Engineer: The target is a cupin domain-containing protein from Bacilli.

Target sequence: MKKISTANHLGEKNKHVEKVLSLANADVVNIQLKAGEEIPEHDSKRDVVIVIRQGEVKFTVEGNEVHLREGDFLQLNPVEKHSLTAISEIDIVVFQIVAGE

Starting antibody Fv, numbered sequentially along each chain: VH: EVQLQQSGAELVRPGALVKLSCKASGFSITSRRIHWVKQRPEQGLELIGWIDLQADEIIYDPKFQDKASITADTSSNTAYLQLSSLTSEDTAVYYCARMGNGAYAYWGQGTTLTVSS VL: DIKMTQSPSSMSASLGESVTITCKASRDVEIFVSWYQQKPWKSPKTLIYYMDDLEDGVPSRFSGSGSGQDYSLTISSLESDDTATYYCLQSITKLPTFGSGTKLELK

Co-folded model of the target and the binder:
Amino acid sequence: MKKISTANHLGEKNKHVEKVLSLANADVVNIQLKAGEEIPEHDSKRDVVIVIRQGEVKFTVEGNEVHLREGDFLQLNPVEKHSLTAISEIDIVVFQIVAGE
Amino acid sequence: EVQLQQSGAELVRPGALVKLSCKASGFSITSRRIHWVKQRPEQGLELIGWIDLQADEIIYDPKFQDKASITADTSSNTAYLQLSSLTSEDTAVYYCARMGNGAYAYWGQGTTLTVSS
Amino acid sequence: DIKMTQSPSSMSASLGESVTITCKASRDVEIFVSWYQQKPWKSPKTLIYYMDDLEDGVPSRFSGSGSGQDYSLTISSLESDDTATYYCLQSITKLPTFGSGTKLELK
């Protein structure tokens, strides 16, 4: 059993991206952004589930914009390219799970 | 499978212009950026720039802004790197590459350009 | 733009040793660091992506670590096949930048 707590780092930096847990079949990443900050376009071989813990964020997925806010989930299929821009100060958790088959 | 097939070696004179090609297979160049990377003999890797046909965007490293022109032809699924006003500084291997999983996962085999008087 | 300062520029090591190559970024690049191996006359090959994730088919004796501005590639139990030049890359911005490279030779 492991308890993981994530401190807020935005008092000292504009972007915080940290792998907070690595399992055999999944990684968990915490992303914190000040308003207006971006994560550039990227993709993953893994299934991706994104949970918005705080704030409002715009994702662009394969050219389509999706607005998300606190409590929303976003699921991305393997190799779907995406980028994000913080609309407000945000805190999100990203689960990267080994894709089936 | 994703593959990037580049054009053959070039031997050219100073002041000339050359156009290198990078043919993609296993994906459409309209769906992913094609990056160009230069490597001079005994030197490191330098990004020249990339083209994003979906976003209608081309980005160059400032060092190459007046040297390089990146284009693409969707009907042949091919990206191009044009280099102008060639000098000995342009003698290098030129790679095309594509991102995957947050890194340059796919590389062409490289095209050797020799600028010789 | 973000500069990646890679060191050492070259090194020699013996079979079975462990070596560490470092990259220092001119500002925070978080987890957006990848590492490449390049053998003479060959295209670069991805070893590590997202700081510490191993690319498929890469031996587990390769490992990545770091945070903020300081990043490392460690190769444990060196084998003759590890003779190559190694590069880091930051990709936190739209214009990725490579480190200058580290040439590793086995003695």

Analyst: All structures and outcomes here are computed predictions, untested by experiment.

Engineer: The first step is VH R33K + VL F32L + VL D53N. VH Arg33 pairs with target Glu41, VL Phe32 rests on target Val17 and Ile39, and VL Asp53 pairs with target Lys19. What happens?

Analyst: Predicted binding is reduced, so the starting design remains the incumbent. VH Lys33 keeps the salt bridge, but VL Leu32 makes no lasting contact and VL Asn53 only hydrogen-bonds to target Lys19. Lost packing and lost charge pairing may both contribute.

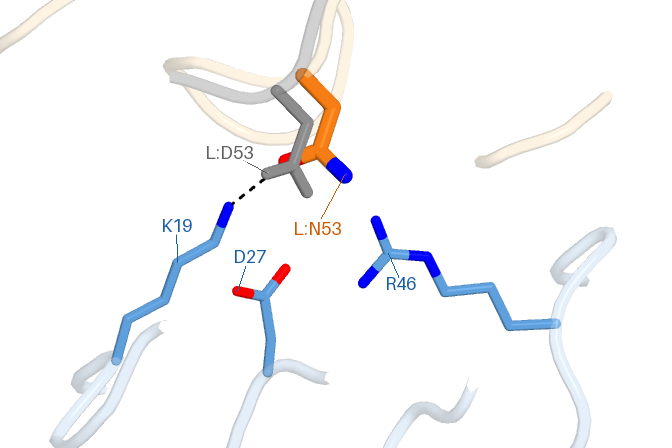
VL D53N, with the old side chain gray, the new one orange, and target Lys19, Asp27 and Arg46 blue. Each close-up shows one of several predicted models, with close polar atoms joined by dashes; only those that persist from model to model count as bonds in the text.

Engineer: What about VH L53P + VH N101S + VL E30F? VH Leu53 has no stable partner, while VH Asn101 touches target Asp43 and Lys45. VL Glu30 pairs with target Lys13 and meets His16 and Val17.

Analyst: A predicted loss. VH Ser101, perhaps too short, gives up target Lys45. VL Phe30 lies against target Lys15, His16 and Val17, without glutamate's salt bridge or hydrogen bond.

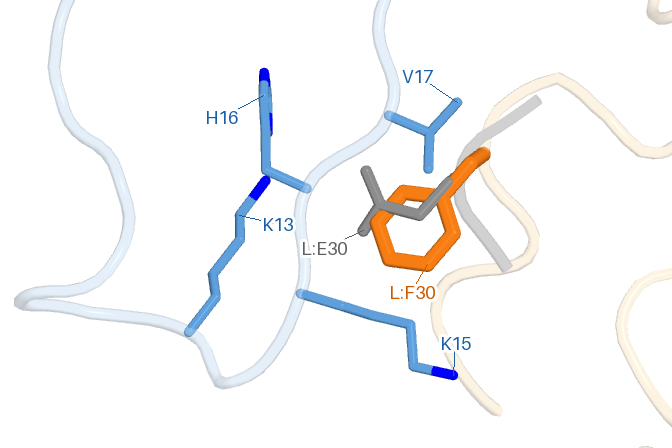
VL E30F beside target Lys13, Lys15, His16 and Val17.

Engineer: And VH N101Q + VL E30L, replacing that same asparagine and glutamate?

Analyst: The modelled interaction gets stronger, making this the incumbent. VH Gln101 keeps the backbone hydrogen bond to target Asp43 and lies along Ser44 and Lys45. VL Leu30 covers target Lys15 and Val17, while VL Phe32 trades target Val17 for His42. Longer reach and nonpolar packing plausibly help, though neither replacement is isolated.

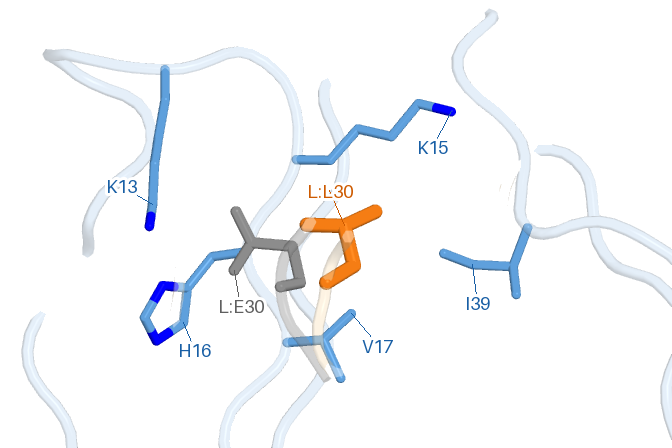
VL E30L among target Lys13, Lys15, His16, Val17 and Ile39.

Engineer: Next is VL M51Y + VL D52E + VL I92F. VL Met51 grazes target Lys19, VL Asp52 packs and pairs with that lysine, and VL Ile92 touches target Pro40.

Analyst: A large predicted loss. VL Glu52 keeps the salt bridge and VL Phe92 adds target Lys15, but target Lys19 loses packing from VL positions 31 and 52 and its hydrogen bond with VL Tyr50. The bulkier residues may disturb the fit around that lysine.

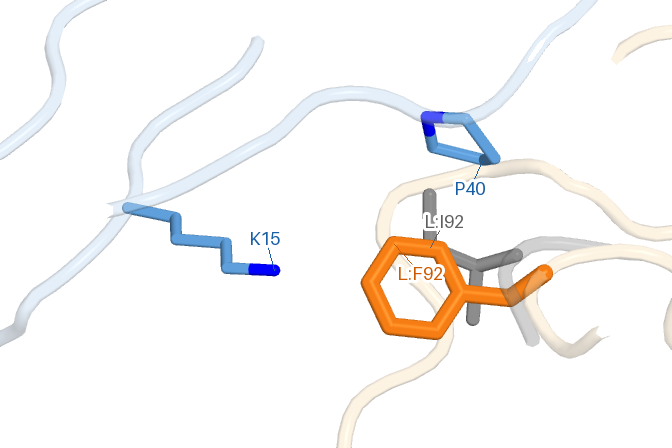
VL I92F with target Lys15 and Pro40.

Engineer: How does VL E55D + VL S91T fare? VL Glu55 pairs with target Lys45, and VL Ser91 brushes target Pro40.

Analyst: Predicted binding is essentially unchanged, and the incumbent stays. VL Thr91 remains marginal and the shorter VL Asp55 loses the salt bridge, suggesting that this pair is dispensable here.

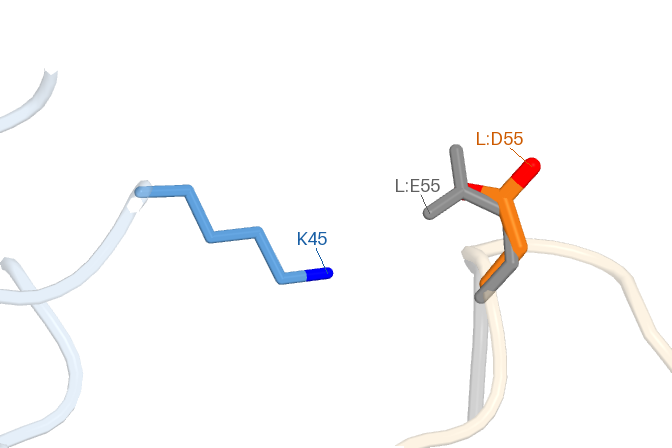
VL E55D with target Lys45.

Engineer: Then VH D56G + VL L30H + VL M51A? VH Asp56 has no regular contact, VL Leu30 covers target Lys15 and Val17, and VL Met51 skims target Lys19.

Analyst: The modelled interaction gets weaker. VL His30 keeps leucine's partners, and neither other position holds a contact. Histidine may suit the patch less well, but the contacts offer no clear explanation.

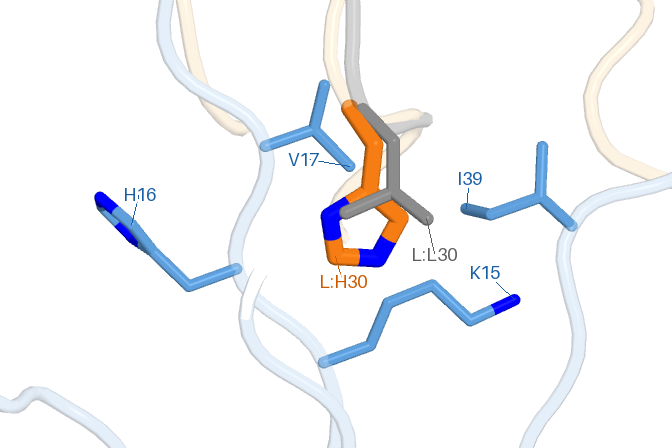
VL L30H near target Lys15, His16, Val17 and Ile39.

Engineer: Consider VH G102A + VH A105G, both in CDR-H3. The glycine just reaches target Asp43, and the alanine has no consistent partner.

Analyst: Predicted binding is improved, and both replacements carry forward. Neither new residue holds the target, but VH Gln101 now packs against target Asp43, while VH Arg32 loses its salt bridge to target Glu62. A shift in loop shape could explain the gain.

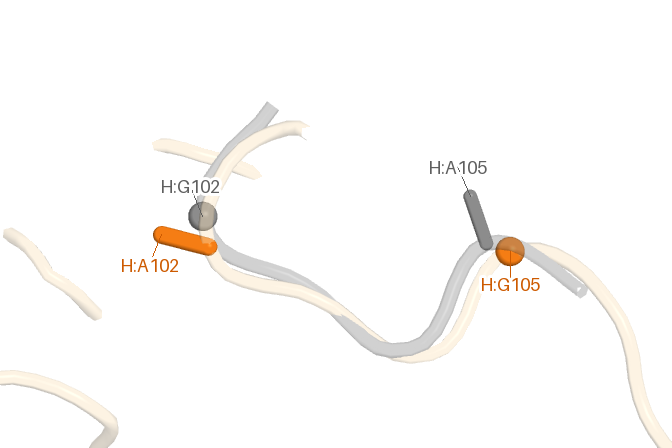
VH G102A + VH A105G, with no target residue near enough to draw.

Engineer: What of VH R32Y + VH G100A + VL D28T? VH Arg32 pairs with target Asp43 and contacts Val79 and Lys81. VH Gly100 grazes target Asp43, and VL Asp28 pairs with target Lys13.

Analyst: Predicted binding is sharply reduced. The antibody cannot be placed reliably, so its new contacts are unknown. Removing two charged partners is a plausible cause.

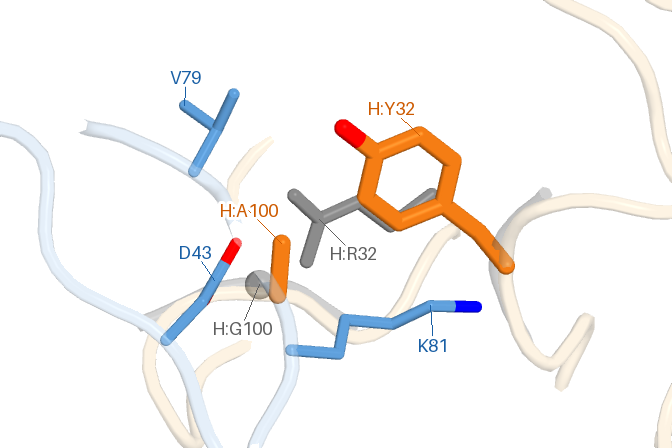
VH R32Y + VH G100A with target Asp43, Val79 and Lys81.

Engineer: Now VH S31T + VL D28E + VL D52G. The VH Ser31 backbone hydrogen-bonds to target Lys81, and the two VL aspartates pair with target Lys13 and Lys19, respectively.

Analyst: The modelled interaction gets much weaker. VH Thr31 and VL Glu28 preserve their contacts, whereas VL Gly52 lets go of target Lys19. That missing carboxylate is the likeliest cause, though it is not tested alone.

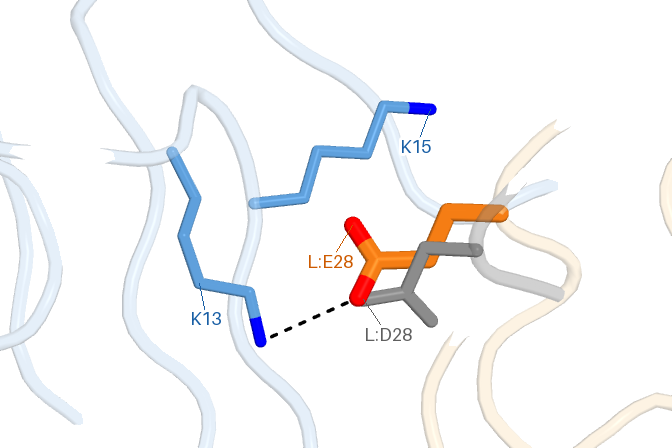
VL D28E beside target Lys13 and Lys15.

Engineer: And VH Q101Y + VL Y50H + VL D53Y? VH Gln101 spans target Asp43 to Lys45, VL Tyr50 contacts target Lys19, His42 and Asp43, and VL Asp53 pairs with target Lys19.

Analyst: The predicted loss is large, with no dependable arrangement of the complex. Disturbing the target's Asp43 loop and Lys19 together may remove too much support.

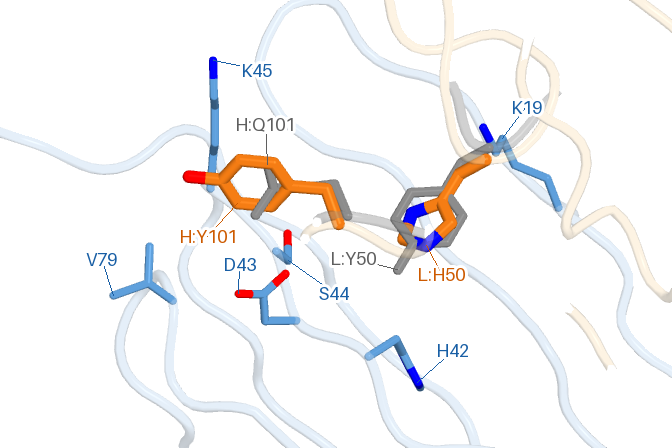
VH Q101Y + VL Y50H around target Lys19, His42, Asp43, Ser44 and Lys45.

Engineer: What does VH Q54Y + VH Q101I do? These glutamines hydrogen-bond to target Lys81 and Asp43, respectively.

Analyst: It greatly reduces predicted binding and leaves the binding geometry uncertain. Isoleucine's side chain cannot hydrogen-bond, and tyrosine may fit poorly in place of a flexible amide.

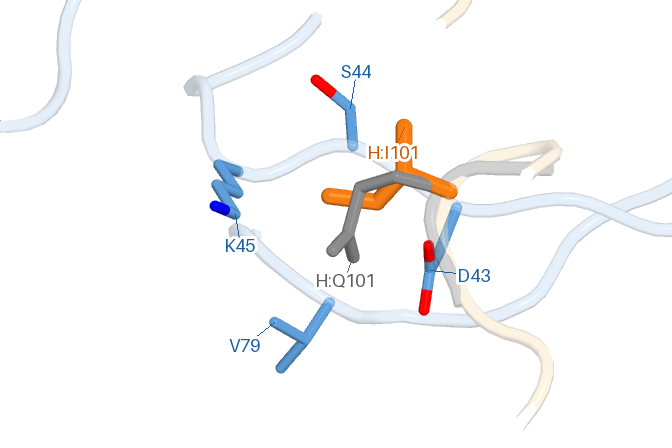
VH Q101I with target Asp43, Ser44, Lys45 and Val79.

Engineer: Take VL L30I + VL F32L. The leucine sits on target Lys15 and Val17, the phenylalanine on target Ile39 and His42.

Analyst: The modelled interaction becomes far weaker, and no trustworthy placement emerges. Both replacements stay hydrophobic, so side-chain shape probably matters at one or both positions.

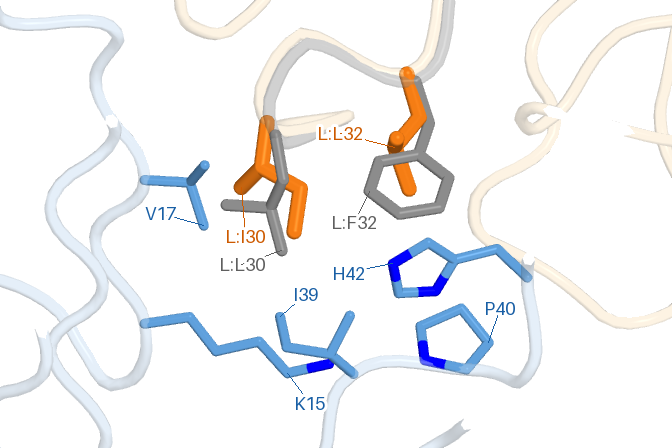
VL L30I + VL F32L with target Lys15, Val17, Ile39, Pro40 and His42.

Engineer: How about VH Q101V + VL L30E? The glutamine lines the target's Asp43 loop, and the leucine covers target Lys15 and Val17.

Analyst: A large predicted loss. VL Glu30 recovers its salt bridge to target Lys13, but VH Val101 scarcely reaches target Asp43, and VL Tyr50 loses its hydrogen bond there. The restored charge pair apparently cannot offset a looser hold on that loop.

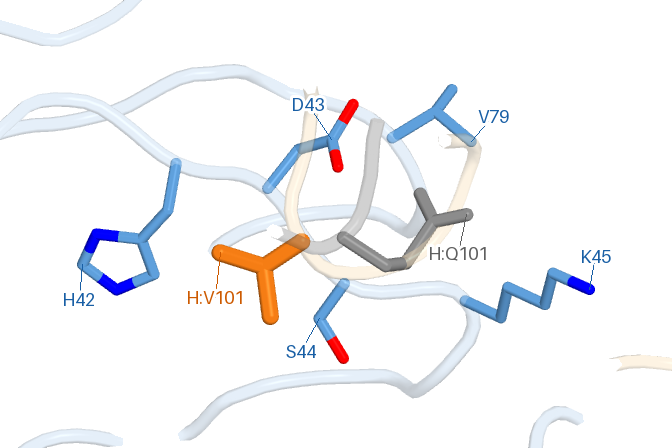
VH Q101V near target His42, Asp43, Ser44 and Lys45.

Engineer: And VH G100E + VH Q101G + VL L30H? That changes the same two residues, plus the glycine grazing target Asp43.

Analyst: Predicted binding is greatly reduced. VL His30 adds contact with target His16 and a hydrogen bond to the Val17 backbone, but VH Gly101 retains only its backbone bond to target Asp43. Lost packing may be responsible, and VH Glu100 also brings negative charge near that aspartate.

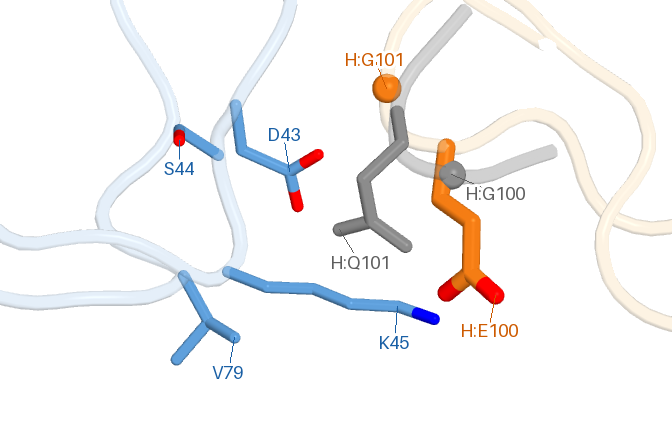
VH G100E + VH Q101G with target Asp43, Ser44, Lys45 and Val79.

Engineer: What about VH S31D + VL E55D + VL S91T? VH Ser31 bonds through its backbone to target Lys81, VL Glu55 pairs with target Lys45, and VL Ser91 now lacks a persistent contact.

Analyst: A predicted gain, and all three are kept. Their contacts are unchanged, with VL Asp55 retaining the salt bridge this time. The VL pair was neutral on an earlier incumbent, which points tentatively to VH Asp31. Its charge may attract target Lys81, although no salt bridge appears.

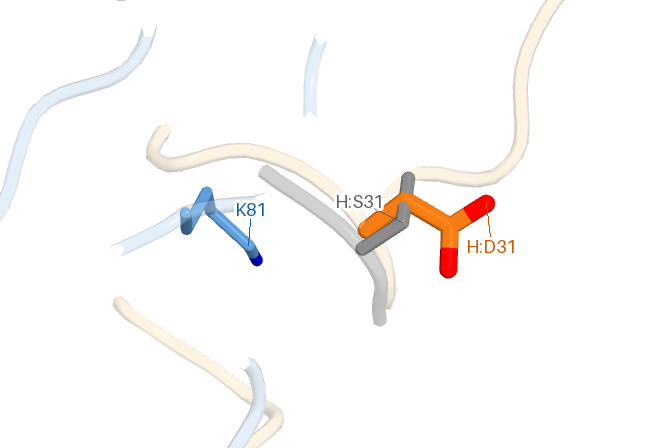
VH S31D beside target Lys81.

Engineer: Which design is best overall?

Analyst: The one carrying VH S31D + VH N101Q + VH G102A + VH A105G + VL E30L + VL E55D + VL S91T. Its predicted binding is greatly improved over the start, and its interface is modelled with confidence.

Final sequence: VH: EVQLQQSGAELVRPGALVKLSCKASGFSITDRRIHWVKQRPEQGLELIGWIDLQADEIIYDPKFQDKASITADTSSNTAYLQLSSLTSEDTAVYYCARMGQAAYGYWGQGTTLTVSS VL: DIKMTQSPSSMSASLGESVTITCKASRDVLIFVSWYQQKPWKSPKTLIYYMDDLDDGVPSRFSGSGSGQDYSLTISSLESDDTATYYCLQTITKLPTFGSGTKLELK

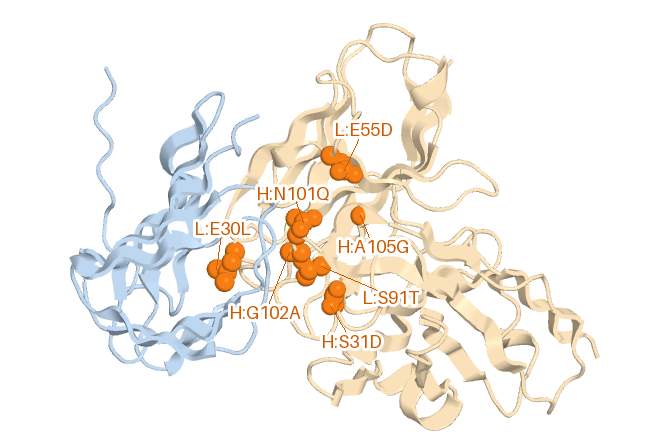
The final complex, with the target pale blue, the binder pale orange and side chains differing from the start as orange spheres.

Engineer: What does this target want from a binder?

Analyst: The predictions favor polar partners for the target's Asp43 loop: glutamine at VH 101 for hydrogen bonding and packing, and arginines at VH 32 and 33 facing target Asp43 and Glu41. Alanine at VH 102 with glycine at VH 105 seems to support that fit. Across target Val17, Ile39 and His42, they favor closely fitting hydrophobic side chains, with leucine at VL 30 and phenylalanine at VL 32. They also favor acids facing the target's lysines, especially VL Asp52 and Asp53, which surround target Lys19 alongside VL Ile31 and Tyr50.

They disfavor small, branched or aromatic residues at VH 101, shrinking VL Phe32, and crowding target Lys19 or removing its acidic partners. Because the replacements come in groups, each single-position preference remains an inference.